The starting design was a helical minibinder of 92 residues, set against a GNAT family acetyltransferase from Eubacteriales. Every structure here was predicted, and every verdict on binding came from rating those modelled interfaces rather than from experiment.

Target sequence: MFLVYEMEYLHPVNDKTSIQMIPFSSKYQEEYKRIYNKCYHEMRQALKIEPVDYIQDDSFFESCMDKVFLFVSGEEIIGSVAFKDNEIDDLIVNAKYQSQGYGKQILLWALENIKKEKIILHVAEWNKKAIELYRKNGFEIINTIKIDNE

Starting binder sequence: SMVRKEVLELLDEAEELLEEVLSETEDPSMRKQLRNFIRLIRIIRRNIENFDEDKLRIFRRVLKEAIEAAKTDPERLRVVFNEVNKAAFPNH

A model of the two together, with the target as the first chain:
């Protein structure tokens, strides 16, 4: 059993970002898969979520990828974020680039680019670092969801 | 709620069809995928009272896709699994 928090952007911040993000394209597919799986592996293992690596094959990329944006340096992905309507989804930072402030910059970019009055996200309680990032940047926990996966 | 009841019915139908596809499948990779999908269906059912209406509407849509894939094009169950799994377990 584990908890998932729903957080809402209730305390707008004035911070700005200068990063530029580009839409996903198949050029980055293998690098995205590697970063995605690496970022979530420990959490999914700890929470006993199967499959432990979410992206198992190229069928993942047949889903809607037009809401995924990348921050890149050449062919290397520094990080990414996805949008689903008013929700920020899959905000990830390449392990190589973590702890350098890129998570905040990508979050700020997302907040500037989602054109909705209400902005939410979901985050597992396990992910204390992400929760702290969101709290410091205007998000507040508004709901708690219990998941019993044995 | 009406949506919760609909999703419970779709979960039952999807599980039955996935078990039928599994019984006819010899490929080890696809068998593993089907078992993961059946396990996911059971997890969603166990937690049905914990999902809000917005999540339940997502499940209704993606479970209908699973049922259609199971009947007509089982190879698409890999794509549909990704959608259902993501709806059940946000990855943040």
């Amino acid at each position: 059993m584990f908890l998932v928090y729903e957080m809402e952007y209730l305390h707008p911040v004035n911070d700005k970002t200068s990063i530029q993000m580009i839409p996903f394209s198949s050029k980055y597919q293998e690098e995205y898969k590697r970063i995605y799986n690496k970022c979530y592996h420990e959490m999914r293992q700890a929470l006993k979520i199967e499959p432990v690596d979410y992206i198992q094959d190229d069928s993942f990329f047949e889903s809607c990828m037009d809401k995924v944006f990348l921050f890149v340096s050449g062919e290397e992905i520094i990080g990414s974020v996805a949008f689903k309507d008013n929700e920020i989804d899959d905000l990830i930072v390449n392990a190589k680039y973590q702890s350098q402030g890129y998570g905040k910059q990508i979050l700020l970019w997302a907040l500037e680019n989602i054109k909705k009055e209400k902005i939410i996200l979901h985050v597992a309680e396990w992910n204390k670092k992400a929760i702290e990032l969101y709290r410091k940047n205007g998000f507040e926990i508004i709901n708690t969801i219990k998941i019993d996966n044995e | 709620s009406m949506v919760r009841k609909e999703v419970l019915e779709l979960l039952d139908e999807a599980e039955e069809l996935l078990e039928e596809v599994l019984s006819e499948t010899e490929d080890p990779s696809m068998r593993k995928q089907l078992r993961n999908f059946i396990r996911l269906i059971r997890i969603i059912r166990r937690n049905i009272e914990n999902f809000d209406e917005d999540k339940l509407r997502i499940f209704r849509r993606v479970l209908k896709e699973a049922i259609e894939a199971a009947k007509t094009d089982p190879e698409r169950l890999r794509v549909v699994f990704n959608e259902v799994n993501k709806a059940a377990f946000p990855n943040h």

The binder leaned on the target with two helices and its C-terminal tail. From helix 2, Arg46, Asn47 and Asn50 hydrogen-bonded to the target backbone at Lys146 and Asp148. Helix 4 ran past target Pro51, Tyr54 and Ser59, with salt bridges from its Arg78 to target Asp57 and from its Lys86 to target Asp89 and Asp90. The tail, Phe89 through His92, lay among target residues including Phe2, Tyr36, Tyr40 and His122.

Each round changed the binder and compared the result with the reference, the best design up to that point.

## Round 1: positions 46 and 86

p.Arg46His was paired with p.Lys86Asn. Arg46 had lain against target Asp148 and bonded to its backbone, while Lys86 had engaged target Tyr36, Tyr54, Asp89 and Asp90.

The predicted effect was strongly negative. His46 still touched Asp148, but Asn86 kept only a hydrogen bond to Asp89. Removing a positive charge from beside the acidic pair was a plausible cause, although the substitutions were not separated.

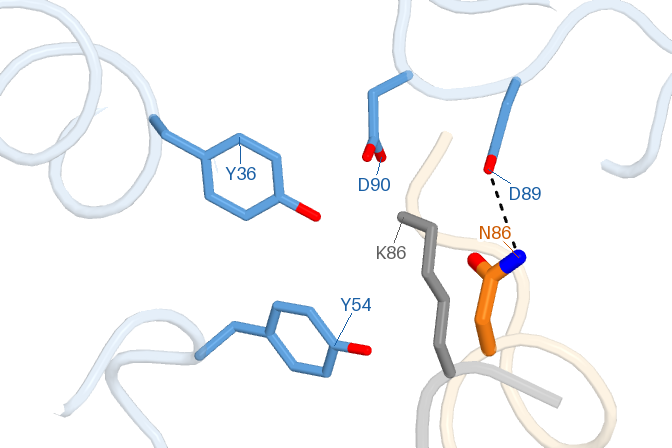
Position 86 in p.Lys86Asn beside target Tyr36, Tyr54, Asp89 and Asp90, with the old side chain gray, the new one orange and target residues blue. Only one of the repeated predictions is pictured each time, with dashes for its possible hydrogen bonds; only those that persist from model to model count as bonds in the text.

## Round 2: position 46

p.Arg46Asn, made alone, shortened and neutralized the helix 2 side chain that reached target Asp148.

Predicted affinity was essentially unchanged, and the reference stayed. Asn46 made no lasting contact with the target, so the arginine's interaction appeared dispensable. That pointed toward position 86 as the source of the previous loss.

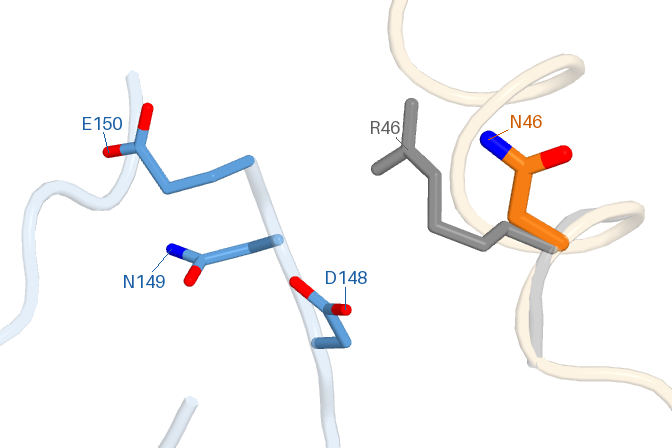
p.Arg46Asn near target Asp148, Asn149 and Glu150.

## Round 3: positions 69 and 92

This round combined p.Ala69Val and p.His92Gly. Ala69, in helix 3, had no steady target contact. The terminal His92 had nestled against target Asp89, Asp90, His122 and Val123, with hydrogen bonds to the backbone there.

The variant came out ahead in the prediction and became the reference. Val69 stayed clear of the target, Gly92 bonded through its backbone to target Tyr134, and binder Asn85 gained hydrogen bonds to target Arg44 and the Glu50 backbone. A smaller terminus may have let the tail settle, but a contribution from valine could not be excluded.

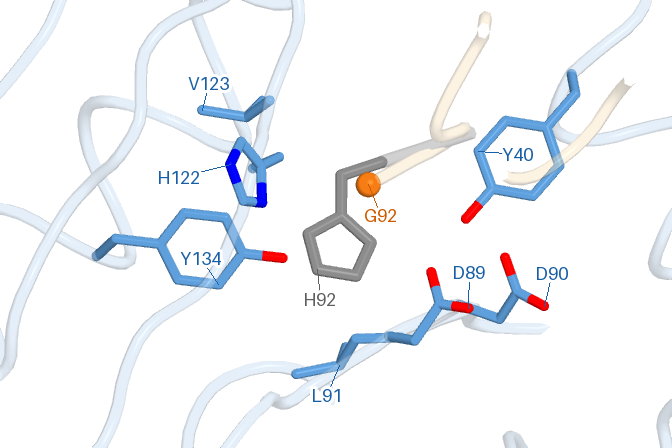
p.His92Gly among target Asp89, Asp90, His122, Val123 and Tyr134.

## Round 4: positions 47 and 82

p.Asn47Lys accompanied p.Asn82Ile. Asn47 had rested against target Ile147 and Asp148 and bonded to the latter's backbone. Asn82, in helix 4, had offered a backbone hydrogen bond to target Tyr54.

The pair was computed to be highly unfavorable. The binder could not be placed reliably, leaving no new contacts to interpret. Losing the short amide at position 47 may have loosened helix 2, or the branched isoleucine may have fitted poorly.

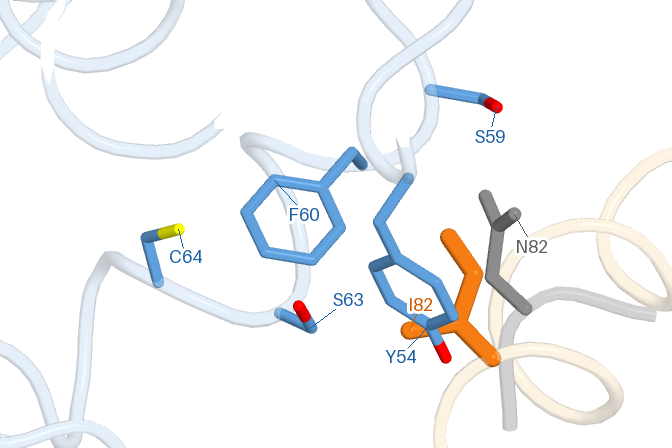
p.Asn82Ile near target Tyr54, Ser59 and Phe60.

## Round 5: position 88

p.Ala88Ile enlarged a helix 4 residue that had only grazed target Ile147.

This design scored above the reference in the prediction and replaced it. Ile88 made firm contact with Ile147, while binder Asn82 settled against target Tyr54 and binder Pro90 against target Val4. The larger nonpolar side chain probably filled space that alanine had left open.

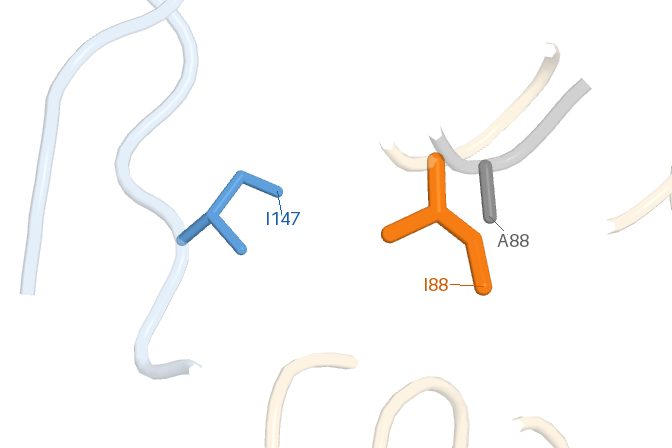
p.Ala88Ile next to target Ile147.

## Round 6: positions 91 and 92

The tail received p.Asn91Ile and p.Gly92His. Asn91 had hydrogen-bonded to target Tyr36 and Arg44 and leaned on Tyr40. Gly92 now had a main-chain hydrogen bond with target Leu91.

Predicted affinity was much lower. Ile91 moved to a largely nonpolar patch including target Phe2, Val4 and Met43, and His92 touched target Tyr40, Asp89, Asp90 and Tyr134, among others. Binder Phe51, Phe89 and Pro90 each lost a hydrophobic contact. The new interactions seemed to come at the price of a displaced tail.

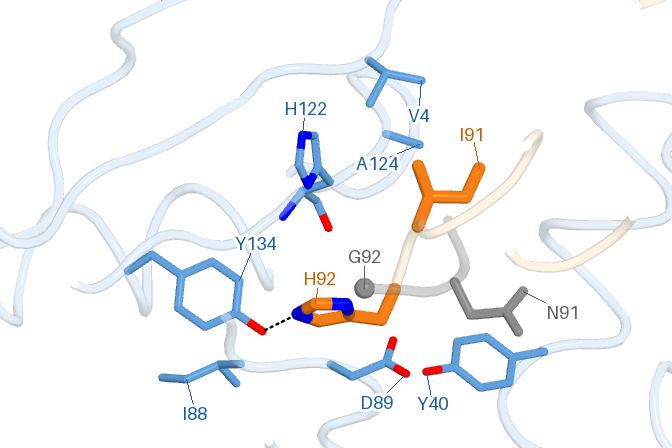
p.Asn91Ile and p.Gly92His among target Val4, Tyr40, Asp89, His122, Ala124 and Tyr134.

## Round 7: position 50

p.Asn50Ser trimmed the helix 2 residue that bonded to the backbone of target Lys146.

The prediction came out level, so the substitution was not kept. Ser50 made the same bond, suggesting that a hydroxyl could do the amide's job here.

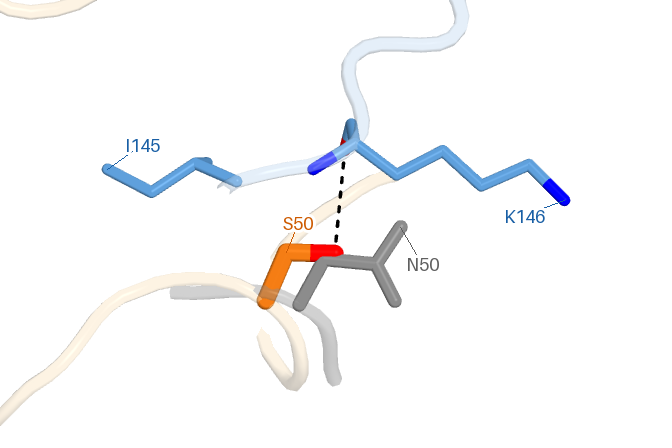
p.Asn50Ser alongside target Ile145 and Lys146.

## Round 8: positions 86 and 88

Helix 4 took p.Lys86Glu and p.Ile88Gln. Lys86 had contacted target Tyr36 and Tyr54 and formed salt bridges with Asp89 and Asp90. Ile88 had pressed against target Ile147.

The variant fell far behind in the prediction, with no trustworthy binding arrangement. Glutamate would bring negative charge toward the aspartates, and glutamine would put a polar group beside a hydrophobic partner. Either might account for the loss.

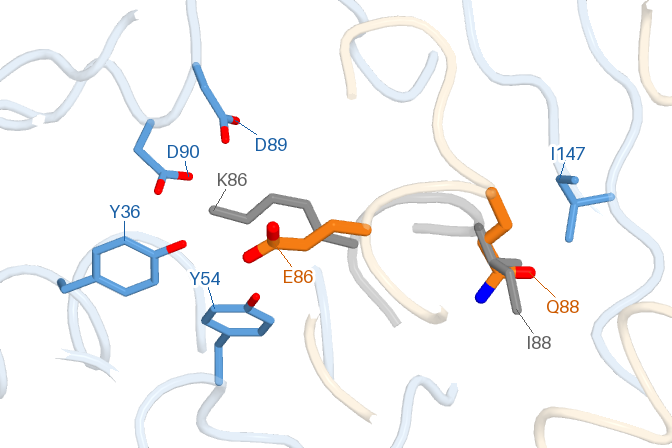
p.Lys86Glu and p.Ile88Gln overlaid on the reference pose, with target Tyr36, Tyr54, Asp89, Asp90 and Ile147.

## Round 9: positions 47 and 85

p.Asn47Tyr came with p.Asn85Thr. Asn47 had sat against target Ile147 and Asp148, bonding to the backbone, and Asn85 had bonded to target Arg44 and the Glu50 backbone.

The predicted effect was severely negative, and the binder's position was left uncertain. Tyrosine may have been too bulky so near the target's main chain, or threonine too short to reach the partners of Asn85.

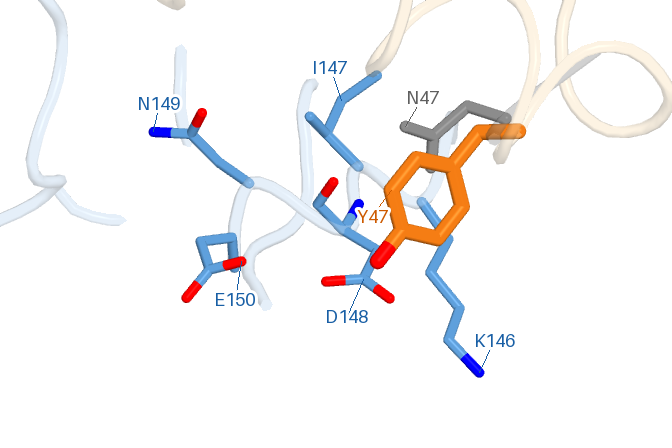
p.Asn47Tyr overlaid on the reference pose, near target Lys146, Ile147 and Asp148.

## Round 10: positions 75 and 88

Two side chains were shortened by p.Glu75Asp and p.Ile88Val. Glu75, in helix 4, had just brushed target Ser59, while Ile88 had been in close contact with target Ile147.

Predicted affinity held about steady, and the reference stood. Asp75 lost touch with the target, Val88 only skimmed Ile147, and binder Lys86 lost its bond to target Tyr36. The contacts did not explain why this cost so little, though valine may have retained enough nonpolar bulk.

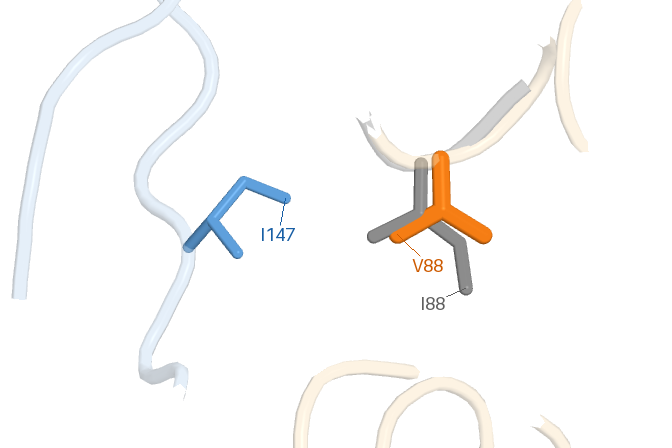
p.Ile88Val facing target Ile147.

## Round 11: positions 75 and 91

p.Glu75Met was tested with p.Asn91Thr. Glu75 had been at the fringe of target Ser59, and Asn91 had contacted target Tyr36, Tyr40 and Arg44.

The combination was computed to be unfavorable. Met75 lay against Ser59. Thr91 stayed by Tyr40 but exchanged the Tyr36 and Arg44 hydrogen bonds for a bond to target Asp90, and binder Gly92 let go of target Leu91. The disturbed tail was the likelier cause.

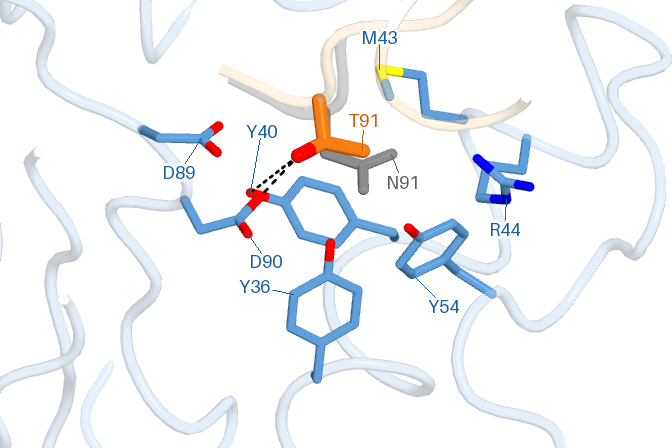
p.Asn91Thr among target Tyr36, Tyr40, Arg44 and Asp90.

## Round 12: positions 46 and 91

p.Arg46Ser and p.Asn91Arg replaced the residue touching target Asp148 and the one bridging target Tyr36 and Arg44.

In the prediction, the design scored far below the reference. Ser46 had no stable partner. Arg91 kept the Tyr36 bond and formed a salt bridge with target Asp90, but brought its positive charge close to Arg44. Binder Phe81, Asn82 and Phe89 also lost contacts. Since position 46 had tolerated losing its contact in round 2, repulsion and crowding at 91 were the stronger suspects.

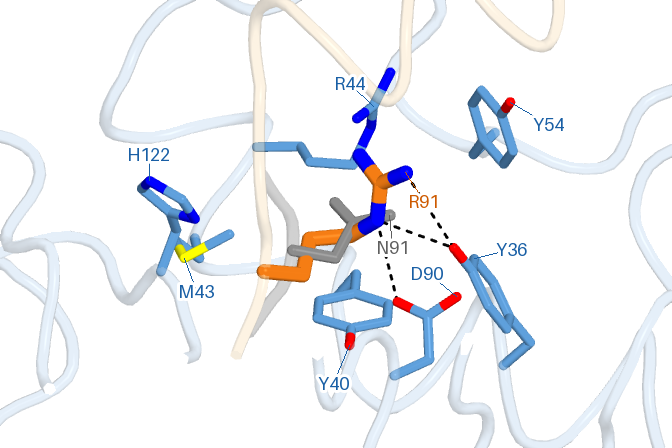
p.Asn91Arg with target Tyr36, Tyr40, Arg44 and Asp90.

## Round 13: positions 78 and 91

This variant carried p.Arg78Phe and p.Asn91Gln. Arg78 had formed a salt bridge with target Asp57, and Asn91 had bonded to target Tyr36 and Arg44 beside Tyr40.

Predicted affinity was lower. Phe78 hardly reached Asp57 or Ser59. Gln91 preserved the asparagine's contacts and added target Met43, but binder Lys86 lost Tyr36 and binder Phe89 lost target Ile147. The missing salt bridge, a tail nudged by the longer amide, or both could have been responsible.

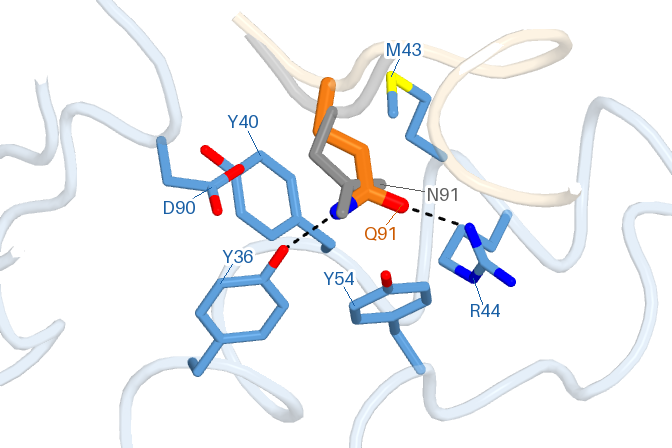
p.Asn91Gln amid target Tyr36, Tyr40, Met43 and Arg44.

## Round 14: positions 50 and 85

p.Asn50Ser returned alongside p.Asn85Gln. Asn50 had bonded to the target's Lys146 backbone, and Asn85 to target Arg44 and the Glu50 backbone.

The pair came out behind in the prediction. Ser50 kept its bond. Gln85 held Arg44 and touched target Tyr54 but missed Glu50, while binder Phe51, Asn82 and Phe89 lost contacts. Because the serine alone had been neutral, the extra length of glutamine was probably at fault.

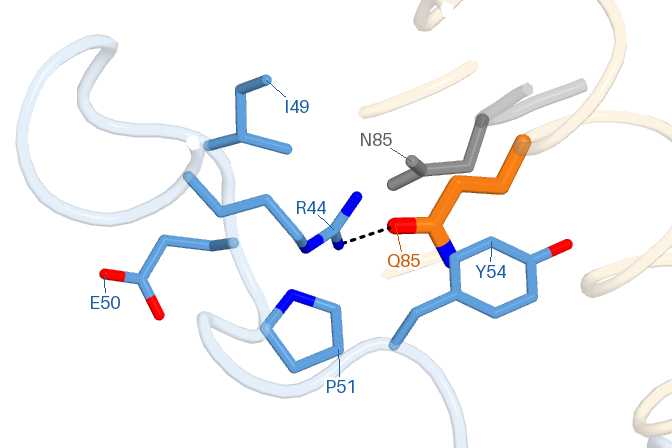
p.Asn85Gln near target Arg44, Glu50 and Tyr54.

## Round 15: position 54

p.Asp54Glu lengthened an acidic helix 3 residue that had no regular contact with the target.

The predicted effect was negligible, leaving the reference in place. Glu54 approached the like-charged target Glu6, and binder Val79 gained contact with target Ser59. Any repulsion was apparently weak or offset.

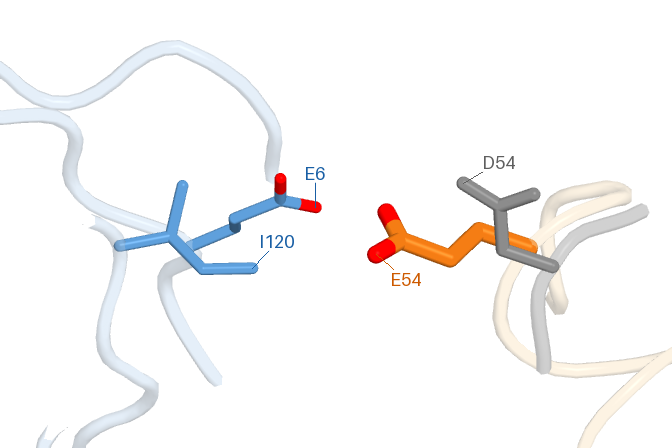
p.Asp54Glu near target Glu6 and Ile120.

## Round 16: positions 47 and 55

p.Asn47Lys was retried with p.Lys55Glu. Asn47 had engaged target Ile147 and Asp148, whereas Lys55, in helix 3, had only lightly touched target His122.

The result was computed to be very unfavorable, with no dependable placement of the binder. Every replacement of Asn47 had ended this way, each with a different companion substitution. That implicated its compact fit and its bond to the target backbone, although it was never changed alone.

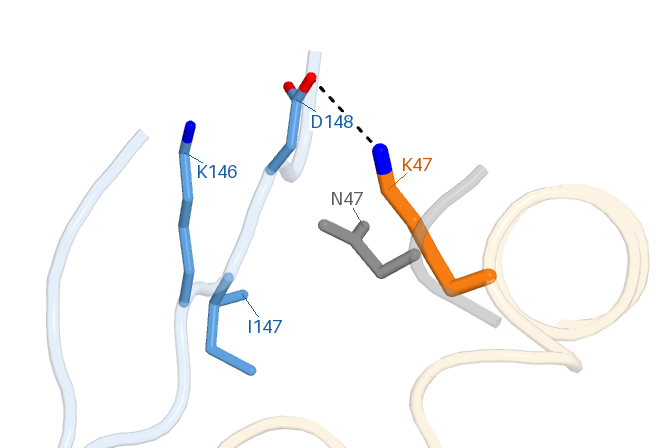
p.Asn47Lys beside target Lys146, Ile147 and Asp148.

## Round 17: positions 36 and 75

p.Asn36Arg and p.Glu75Phe altered the rim of the interface. Asn36, in helix 2, had made glancing contact with target Glu50, as had Glu75 with target Ser59.

The predicted effect was positive, and the variant became the reference. Arg36 lay against target Pro51, and Phe75 against target Asp58 and Ser59. Binder Val79 gained contact with target Ser59 and Glu62, and binder Asn82 bonded to Ser59 while easing off target Tyr54. Wider surface coverage and a more positive charge near an acidic region may both have helped, but neither substitution could be credited alone.

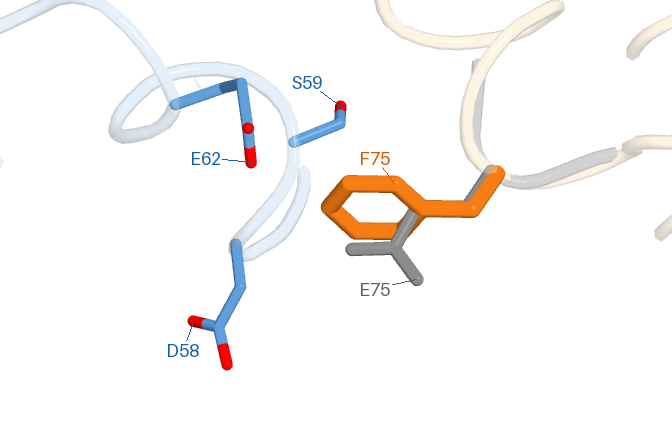
p.Glu75Phe with target Asp58, Ser59 and Glu62.

## Round 18: position 52

p.Asp52Glu extended a loop residue that sat near the like-charged target Glu6.

The design scored about even with the reference in the prediction and was not adopted. Glu52 added a hydrogen bond to target Asn143 but remained close to Glu6, which may have limited any benefit.

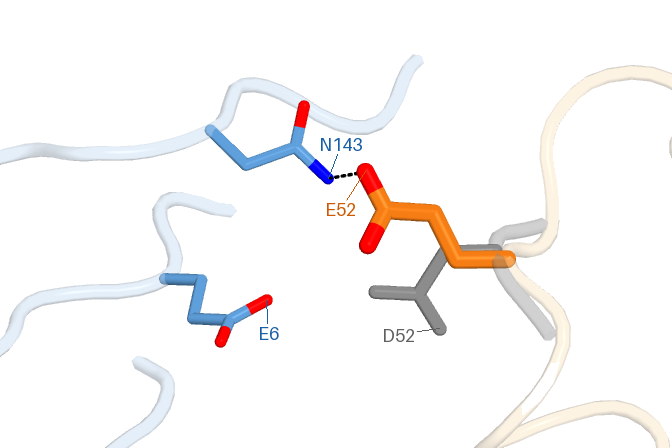
p.Asp52Glu near target Glu6 and Asn143.

## The resulting design

The best design was that of round 17, carrying p.Asn36Arg, p.Ala69Val, p.Glu75Phe, p.Ala88Ile and p.His92Gly. Its predicted affinity was far higher than the starting design's, and its interface was modelled with confidence.

Final binder sequence: SMVRKEVLELLDEAEELLEEVLSETEDPSMRKQLRRFIRLIRIIRRNIENFDEDKLRIFRRVLKEAIEVAKTDPFRLRVVFNEVNKAIFPNG

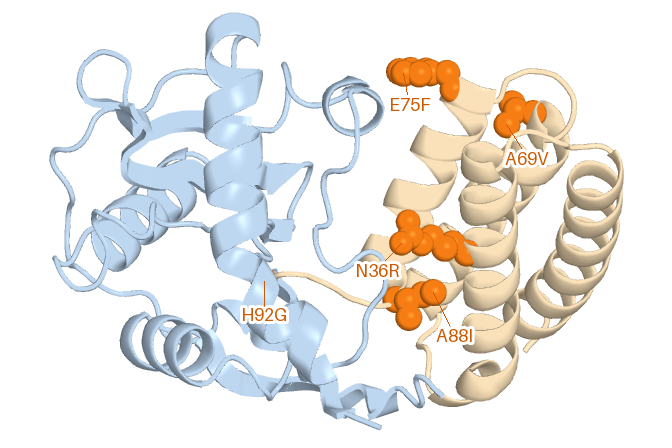
The whole final complex, with the target pale blue, the binder pale orange and the side chains that differ from the start as orange spheres.

The predictions favored a polar core in the binder, though the evidence came mostly from paired substitutions. It comprised Asn47 against the target's Asp148 backbone, Asn85 between target Arg44 and Glu50, Lys86 facing target Asp89 and Asp90, and Asn91 bridging target Tyr36 and Arg44. Around target Ile147 they favored nonpolar side chains: the binder's unchanged Phe51 and Phe89, and isoleucine, or perhaps valine, at 88. Glycine at the terminus and the larger Arg36 and Phe75 at the rim each belonged to a favorable pair. Binder positions 46, 50, 52 and 54 tolerated the substitutions tried there singly.

The changes to avoid, on these predictions, were removing or reversing the charge at binder position 86, putting bulk at 47, resizing the amide at 85, and replacing Asn91, especially with a positive residue beside target Arg44.